# Shaping an antibody Fv against an IS3/IS911 family transposase

The site on this Enterococcaceae transposase is mostly helical and largely polar. A binder has to satisfy charged and hydrogen-bonding groups that water already serves well, while finding nonpolar surface to bury. All structures and outcomes here come from computational prediction, not from experiment.

Target sequence: MTQRYNQETRELVLQLNEQGQSVPSLAREYGISEATIYNWKKEYTPDEETGKSQADLRQMEKEMHRLRQENDILKKAITIFTKE

Starting Fv: VH: DVQLQESGPSLVKPSQTLSLTCSVTGDSFSSDSWSWIRKFPGNRLEYMGFVSYNGTTYYNPSLKSRISITRDTSKNQYYLDLNSVTTEDTATYYCANIRLDYWGQGTLVTVSA VL: DIVLTQSPATLSVTPGNSVSLSCRASQSVSKNLHWYQQKSHESPRLLIKYTSELQSGIPSRFSGSGSGTDFTLSINSVETEDFGMYFCQQDKFNPYTFGGGTKLEIK

Structure prediction before any mutation:
């Protein structure tokens, strides 16, 4: 079961970690498991080569899927409109 | 309880790569994070870095371009590779969990021509 | 890096007497300061976690106090088995750092 945390808390914890605070220290201070913080680091840390995190890539995939669906709807509408 | 045991060569020549293995027995290897620490002659301890349970790493900036810490969860082992060693890398090397409450016995590695 | 300065470097004590070992941090590490004992040819042994939390199996004559930048390890009525090196260690900031150690020796 994944605990829900507000995104502001996650961003603060990851910012503090990037600034030099350790995961065990942050876990103790904020009452968050170390596992959760390491998962956040893996998911939200930008890749050095691309500049994109795993979360960024998932969001881009969701947006691409949504845009493909909208494109398909528009193509169908155009086909209907132009046949008549 | 967790037990850790370092293994690897006791003598390494300058410019070579120092490679050590830590074997972990007991529960929870795949759910914990694992560290390397070294103790120089003169009793100075230096934290080298860790590999986390999900594979992320942290390396002490003093070693950044020379250090690699990896793991093999199927063998319950994790590894230290330290490139381009000099005599100043002569130290006793310890493996430990990330909280530093379980330590291996340590292995002395001498870097000498 | 956080510098931990331990004093004194060497402390000679007659068994039965009490001692205090000092660790000072270059900036606040809040309560994230831990104490280790290391005897000759052994690995470090955790004594005190988070400033004052005595670890299982450690004699009650050991205690810790402090906060922020000033920390103390106290040994009440030192026994001959207590001599060796004592290190403080902080884990609030990466990289973790250790003090230079205090050698406790029998007078």
């Amino acid at each position: 079961m994944t605990q829900r945390y507000n995104q502001e808390t996650r961003e603060l914890v990851l910012q503090l970690n990037e600034q030099g605070q350790s995961v065990p220290s942050l876990a103790r201070e904020y009452g968050i498991s170390e596992a959760t913080i390491y998962n956040w680091k893996k998911e939200y840390t930008p890749d050095e080569e691309t500049g994109k995190s795993q979360a960024d890539l998932r969001q881009m995939e969701k947006e691409m899927h949504r845009l493909r669906q909208e494109n398909d709807i528009l193509k169908k509408a155009i086909t209907i409109f132009t046949k008549e | 309880d967790v037990q850790l045991q370092e293994s690897g060569p006791s003598l390494v020549k300058p410019s070579q790569t120092l490679s050590l293995t830590c074997s972990v027995t007991g529960d929870s290897f795949s759910s914990d994070s694992w560290s390397w620490i070294r103790k120089f002659p003169g009793n100075r301890l230096e934290y080298m870095g860790f590999v986390s349970y999900n594979g992320t790493t942290y390396y002490n900036p003093s070693l950044k371009s020379r250090i690699s810490i990896t793991r093999d969860t199927s063998k319950n082992q994790y590894y230290l590779d330290l490139n381009s060693v000099t005599t100043e890398d002569t130290a006793t090397y310890y493996c430990a969990n990330i909280r530093l409450d379980y330590w291996g016995q340590g292995t002395l590695v001498t870097v000498s021509a | 890096d956080i510098v931990l300065t331990q004093s004194p470097a060497t402390l000679s004590v007659t068994p039965g007497n009490s001692v205090s070992l000092s660790c000072r941090a270059s900036q606040s590490v809040s309560k994230n300061l831990h104490w280790y004992q290391q005897k000759s040819h052994e690995s470090p042994r955790l004594l005190i976690k988070y400033t004052s939390e005595l670890q299982s199996g450690i004699p009650s004559r050991f205690s810790g106090s402090g906060s922020g930048t000033d920390f103390t390890l106290s040994i009440n009525s030192v026994e001959t088995e207590d001599f060796g090196m004592y290190f403080c260690q902080q884990d609030k900031f990466n990289p973790y750092t250790f003090g230079g150690g205090t050698k406790l020796e029998i007078k």

Residues are numbered sequentially along each chain, not by an antibody scheme. The starting design is the first running best.

## Step 1: heavy-chain Y53F + light-chain D91G + Y96H

The computed verdict on this variant is strongly detrimental. Heavy-chain Tyr53 had hydrogen-bonded to target Ala35 and Asn39, while light-chain Asp91 and Tyr96 met target Ser22. The variant cannot be placed reliably, so the cause stays open.

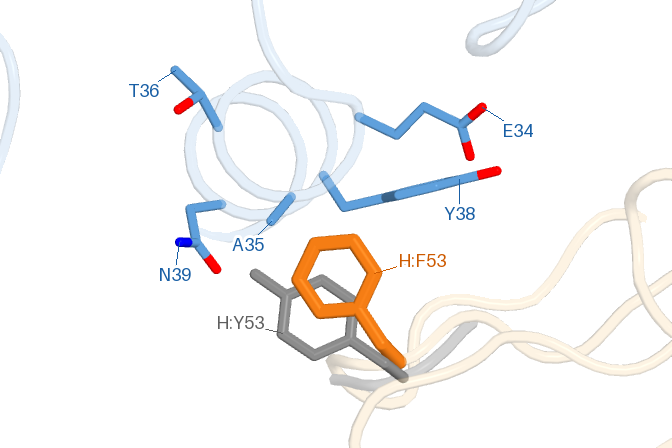
Heavy-chain Y53F overlaid on the earlier pose near target Ala35, Tyr38 and Asn39, with the old side chain gray, the new orange and the target blue. The close-ups each come from a single predicted structure, whose polar contacts are dashed; the text goes by what most predictions agree on, which may be fewer bonds.

## Step 2: light-chain Y50H + Y96R

Versus the running best, this variant is predicted to bind far more weakly. The two tyrosines had rested against target Arg28 and Ser22, respectively. No dependable complex emerges to show which swap matters.

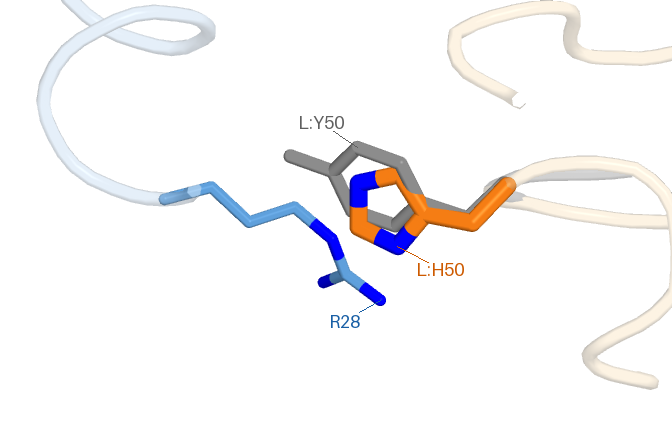
Light-chain Y50H overlaid on the earlier pose beside target Arg28.

## Step 3: heavy-chain T56L + light-chain N94E

With these swaps, predicted binding appears enhanced. Heavy-chain Thr56 touched only target Lys42, whereas leucine also reaches Lys41, plausibly covering the nonpolar stems of both lysines. Light-chain Glu94 keeps the backbone hydrogen bond to target Gly20 and the Ser22 contact. Both swaps enter the running best.

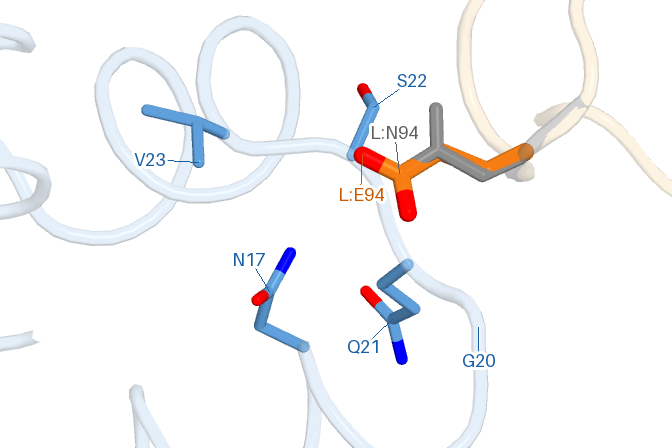
Light-chain N94E among target Asn17, Gly20 and Ser22.

## Step 4: heavy-chain N54D + light-chain Y96L

Honestly, this mutant looks like a large step backward in the model. Heavy-chain Asn54 had hydrogen-bonded to target Tyr38, Asn39 and Lys42. Aspartate, which lacks the amide donor, only grazes the last two. Light-chain Leu96 hardly reaches target Ser22, and heavy-chain Tyr53 loses its Tyr38 contact.

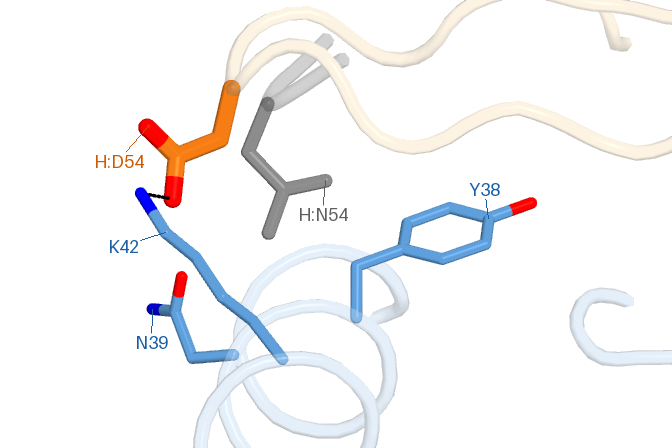
Heavy-chain N54D beside target Tyr38, Asn39 and Lys42.

## Step 5: heavy-chain Y53N + light-chain K92N + F93W

This entry is predicted to be strongly destabilizing for binding. The swaps remove the heavy-chain ring lying against target Ala35 and Tyr38, take away the light-chain Lys92 charge paired with Glu29, and enlarge the ring beside Gln21. The resulting complex is too uncertain to interpret.

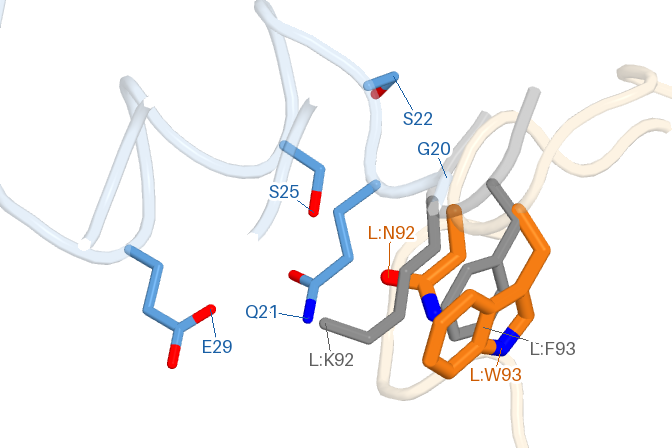
Light-chain K92N + F93W overlaid on the earlier pose near target Gln21, Ser22 and Glu29.

## Step 6: light-chain E94Q + Y96M

The modelled verdict on this pair is severely detrimental. Both original residues touched target Ser22, and no credible placement survives. Glutamine could still make the backbone bond to target Gly20, so suspicion leans toward the lost ring at light-chain position 96.

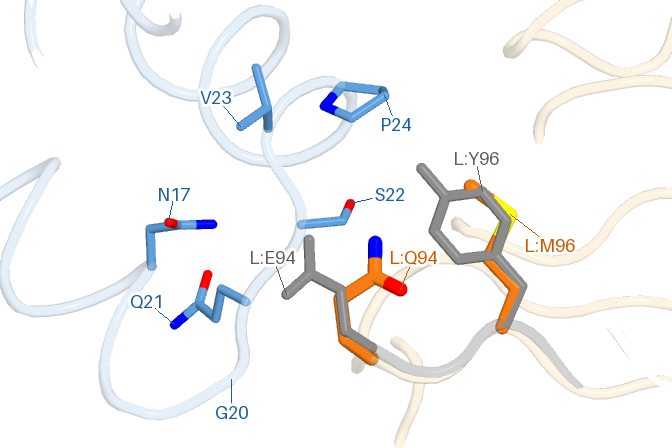
Light-chain E94Q + Y96M overlaid on the earlier pose near target Gly20, Ser22 and Pro24.

## Step 7: heavy-chain F50M + light-chain N32R

Against the running best, this variant is expected to be much the weaker binder. Heavy-chain Phe50 had leaned on target Tyr38, and light-chain Asn32 only brushed Ser25. The new arginine might repel target Arg28, but there is no trustworthy structure to check.

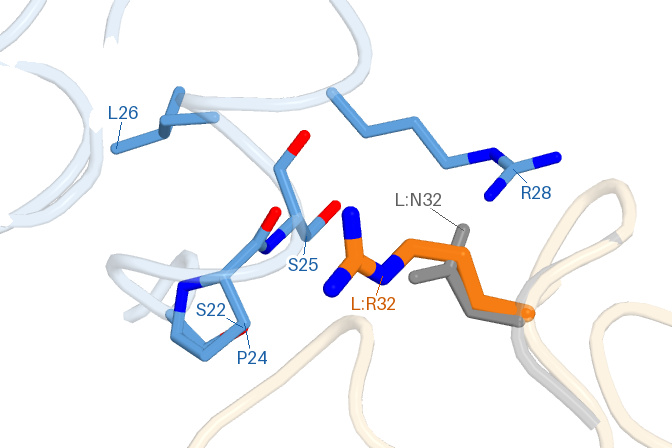
Light-chain N32R overlaid on the earlier pose near target Ser25 and Arg28.

## Step 8: heavy-chain F50N + N54S + light-chain F93R

In the presence of these swaps, modelled binding appears diminished. Heavy-chain positions 50 and 54 both let go of target Tyr38, and the short Ser54 holds only Lys42. Light-chain Arg93 trades the contact with target Gln21 for Gly20 and a hydrogen bond to the Gln19 backbone, apparently too little compensation.

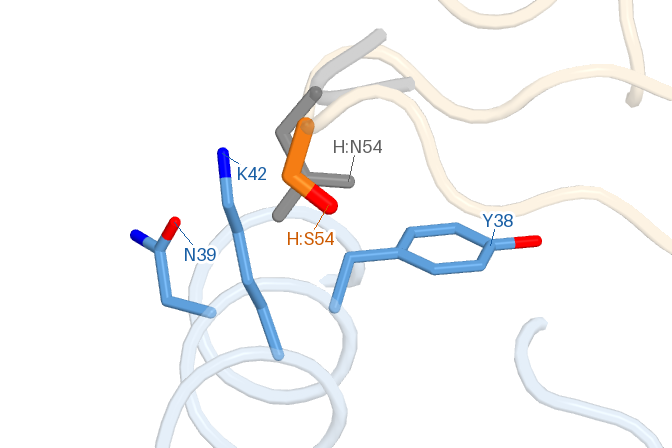
Heavy-chain N54S beside target Tyr38, Asn39 and Lys42.

## Step 9: heavy-chain Y53K + N54S + L56T

Frankly, the prediction makes this mutant a major setback. All three swaps alter the CDR-H2 loop, which had covered target Ala35, Tyr38, Asn39, Lys41 and Lys42. Lost aromatic and nonpolar surface is a plausible cause, though the variant finds no settled position.

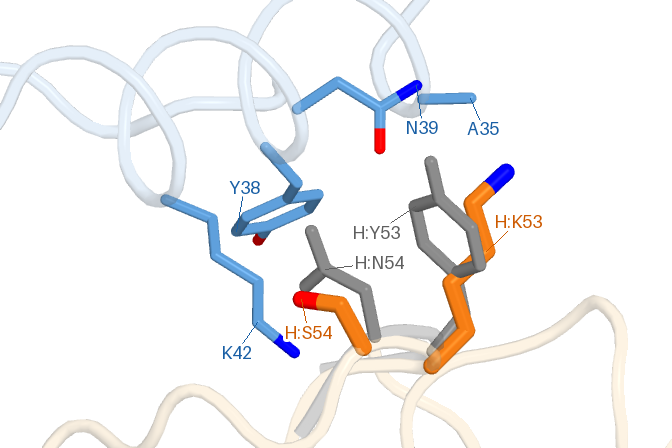
Heavy-chain Y53K + N54S overlaid on the earlier pose near target Ala35, Tyr38, Asn39 and Lys42.

## Step 10: heavy-chain N54M + light-chain Y50Q + K92Q

This entry is computed to be destabilizing for binding. Heavy-chain Met54 touches target Lys42 but makes none of asparagine's hydrogen bonds. Light-chain Gln92 gives up the salt bridge to target Glu29 while adding a backbone bond to Ser25. Target Arg28 gains hydrogen bonds to light-chain Gln50 and Asn32 and switches its salt bridge from Glu53 to Asp91, evidently without offsetting the losses.

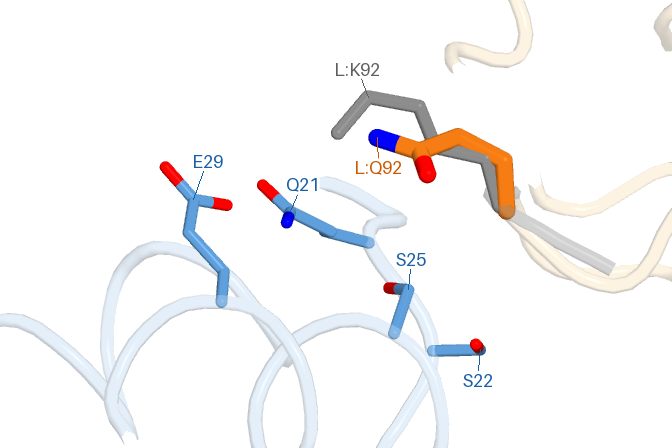
Light-chain K92Q among target Gln21, Ser22, Ser25 and Glu29.

## Step 11: heavy-chain R99H + light-chain K92Y

The predicted verdict on this variant is beneficial. Two salt bridges become hydrogen bonds: heavy-chain His99 to target Glu34, and light-chain Tyr92 to Glu29. The tyrosine also lies against target Gln21, Ser25 and Glu29, adding hydrogen bonds to Gln21 and, through its backbone, to Ser22 and Ser25. Broader coverage may help, though neither swap is isolated. Both join the running best.

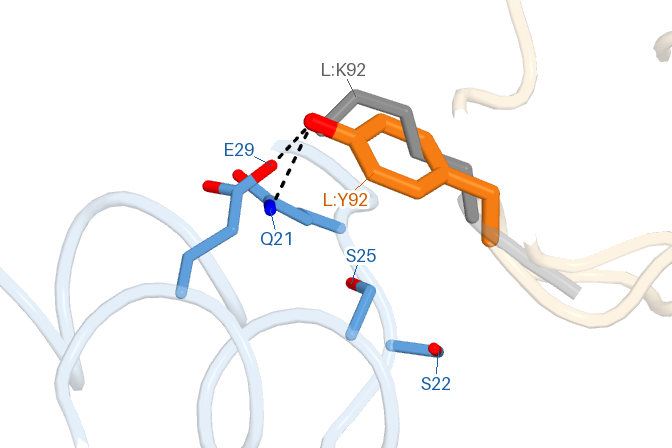
Light-chain K92Y among target Gln21, Ser22, Ser25 and Glu29.

## Step 12: heavy-chain I98G + light-chain Y92K

Versus the running best, this variant is predicted to bind about equally well. Heavy-chain Gly98 loses a marginal contact with target Tyr38, and light-chain Lys92 retains only the backbone bond to Ser22. The contacts do not explain the tie, which cautions against crediting Tyr92 alone for step 11. Neither swap is kept.

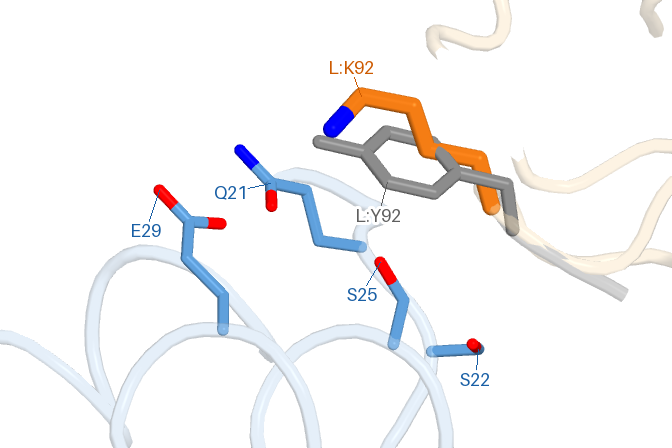
Light-chain Y92K among target Gln21, Ser22, Ser25 and Glu29.

## Step 13: light-chain Y50F + E53R

With these swaps, computed binding appears essentially unaffected. Light-chain Phe50 meets target Arg28 as tyrosine did, suggesting the hydroxyl is dispensable. Light-chain Glu53 by now only skims Arg28, and its replacement makes no lasting contact. The running best stands.

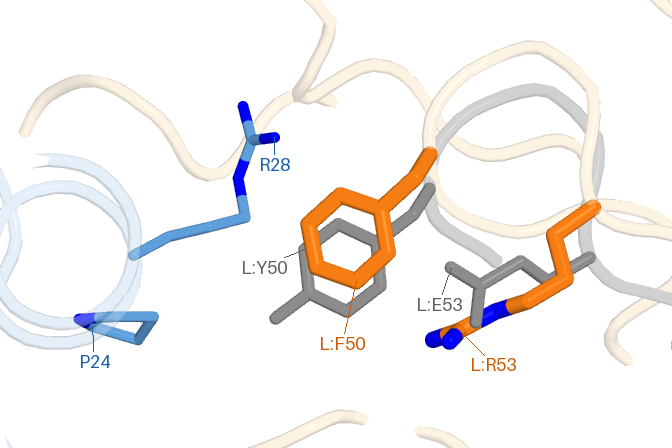
Light-chain Y50F + E53R near target Pro24 and Arg28.

## Step 14: heavy-chain I98L + H99N + light-chain N32E

On the prediction, this mutant looks like a step backward. Heavy-chain Leu98 settles against target Tyr38, and light-chain Glu32 gains a Ser25 contact and a salt bridge to Arg28. However, heavy-chain Asn99 loses the hydrogen bond to target Glu34, and light-chain Tyr96 leaves Ser22. Those losses may outweigh the gains.

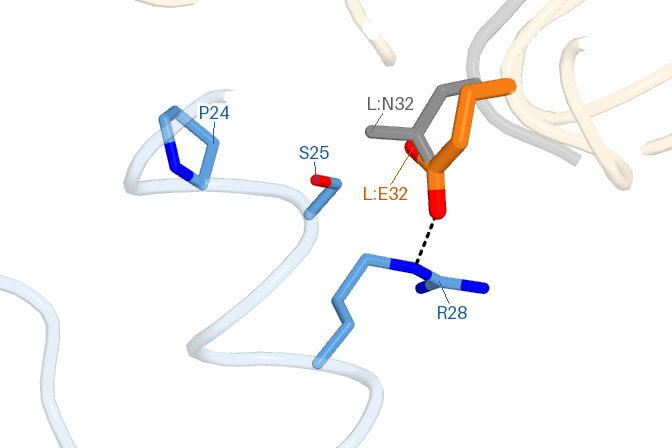
Light-chain N32E beside target Pro24, Ser25 and Arg28.

## Step 15: heavy-chain N54E + L56T + light-chain E94H

This entry is modelled as heavily destabilizing for binding. It replaces the heavy-chain amide and leucine that share target Tyr38 and Lys42, along with the light-chain residue facing Gly20 and Ser22. Without a reliable arrangement, the blame cannot be divided.

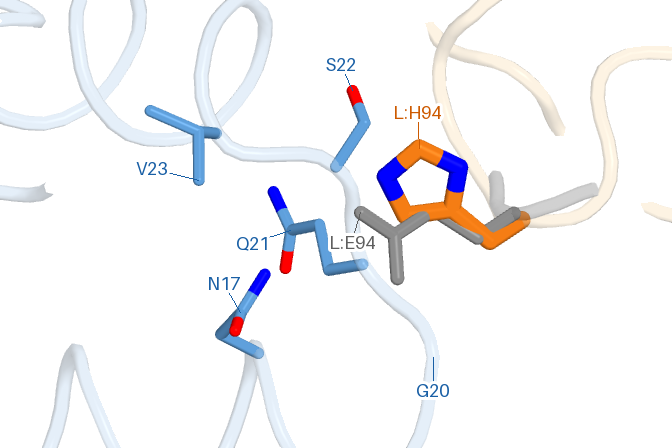
Light-chain E94H near target Asn17, Gly20 and Ser22.

## Step 16: heavy-chain L56T + light-chain D91S + Y92K

The computed verdict on this trio is sharply detrimental, and the complex is left undefined. Y92K was tolerated in step 12. That points tentatively to the loss of heavy-chain Leu56, spanning target Tyr38, Lys41 and Lys42, or of light-chain Asp91, whose backbone bonded to Ser22.

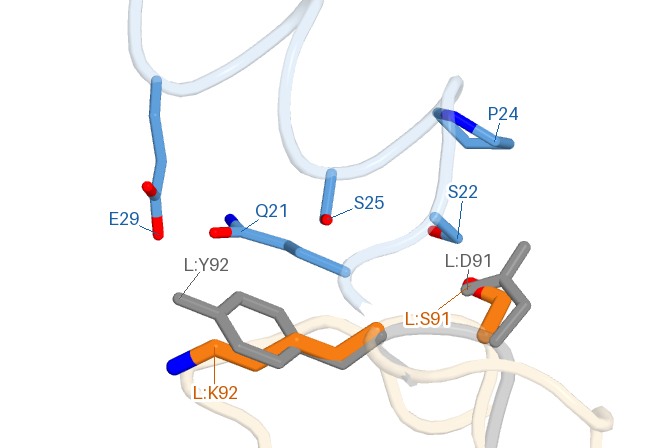
Light-chain D91S + Y92K overlaid on the earlier pose near target Ser22, Ser25 and Glu29.

## Step 17: heavy-chain F50P + I98L + light-chain Y96F

Compared with the running best, this variant is probably the stronger binder by prediction. Heavy-chain Pro50 gives up target Tyr38, but Leu98 now engages both Tyr38 and Pro24. Light-chain Phe96 moves from target Ser22 to Pro24, which heavy-chain His99 also touches, so a nonpolar cluster around that proline may explain the gain. Light-chain Glu94 adds a hydrogen bond to target Asn17, while Tyr92 loses some contact with Glu29. All three swaps carry forward.

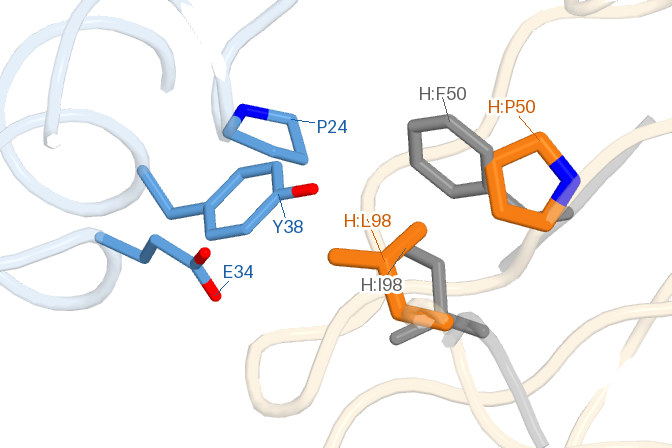
Heavy-chain F50P + I98L near target Pro24, Glu34 and Tyr38.

## Step 18: heavy-chain S33Y + N54I

In the presence of this pair, predicted binding appears diminished. Heavy-chain Tyr33 reaches target Tyr38, which serine scarcely did. Heavy-chain Ile54 touches target Tyr38, Asn39 and Lys42 but forms no hydrogen bonds. Heavy-chain Tyr53 and Leu98 both lose Tyr38, and Tyr53 its bond to target Ala35, perhaps through crowding.

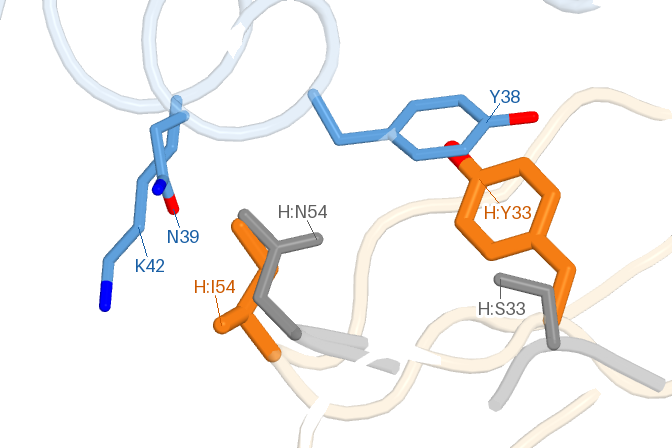
Heavy-chain S33Y + N54I beside target Tyr38, Asn39 and Lys42.

## The final design

The overall best comes from step 17 and carries heavy-chain F50P + T56L + I98L + R99H and light-chain K92Y + N94E + Y96F. It is predicted to bind far better than the start, with moderate confidence in the modelled interface.

Final Fv: VH: DVQLQESGPSLVKPSQTLSLTCSVTGDSFSSDSWSWIRKFPGNRLEYMGPVSYNGLTYYNPSLKSRISITRDTSKNQYYLDLNSVTTEDTATYYCANLHLDYWGQGTLVTVSA VL: DIVLTQSPATLSVTPGNSVSLSCRASQSVSKNLHWYQQKSHESPRLLIKYTSELQSGIPSRFSGSGSGTDFTLSINSVETEDFGMYFCQQDYFEPFTFGGGTKLEIK

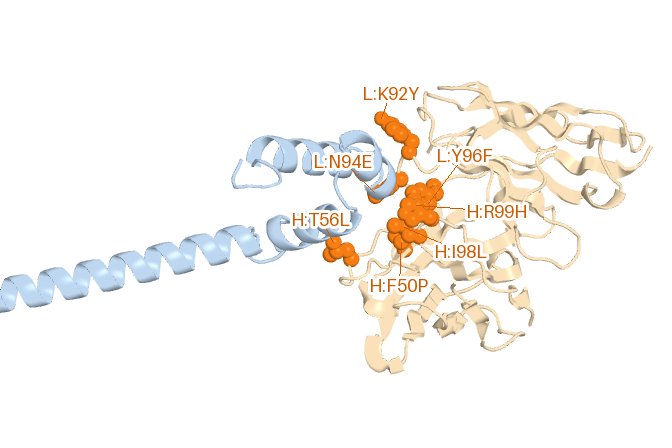
The whole final complex, with the target pale blue, the binder pale orange and side chains that differ from the start as orange spheres.

## What this target wants

Every step combined swaps, so individual preferences are inferences. Along target Ala35 to Lys42, the predictions favor heavy-chain Tyr53 for its ring and hydrogen bonding, Asn54 for its neutral amide, and Leu56 for nonpolar cover. Around target Pro24, they favor heavy-chain Leu98 and a six-membered aromatic ring at light-chain 96, with heavy-chain His99 also bonding to target Glu34.

Target Gly20 and Ser22 are held largely through backbone bonds from light-chain positions 91, 92 and 94. Tyrosine suits position 92 without being clearly essential, and Glu94 can reach target Asn17. Either tyrosine or phenylalanine at light-chain 50 serves target Arg28.

The predictions argue against replacing heavy-chain Tyr53 or Asn54, shortening Leu56 to threonine, or putting histidine, arginine, leucine or methionine at light-chain 96, since every variant containing such a swap fared worse. They also give little reason to pursue extra salt bridges at the expense of existing contacts.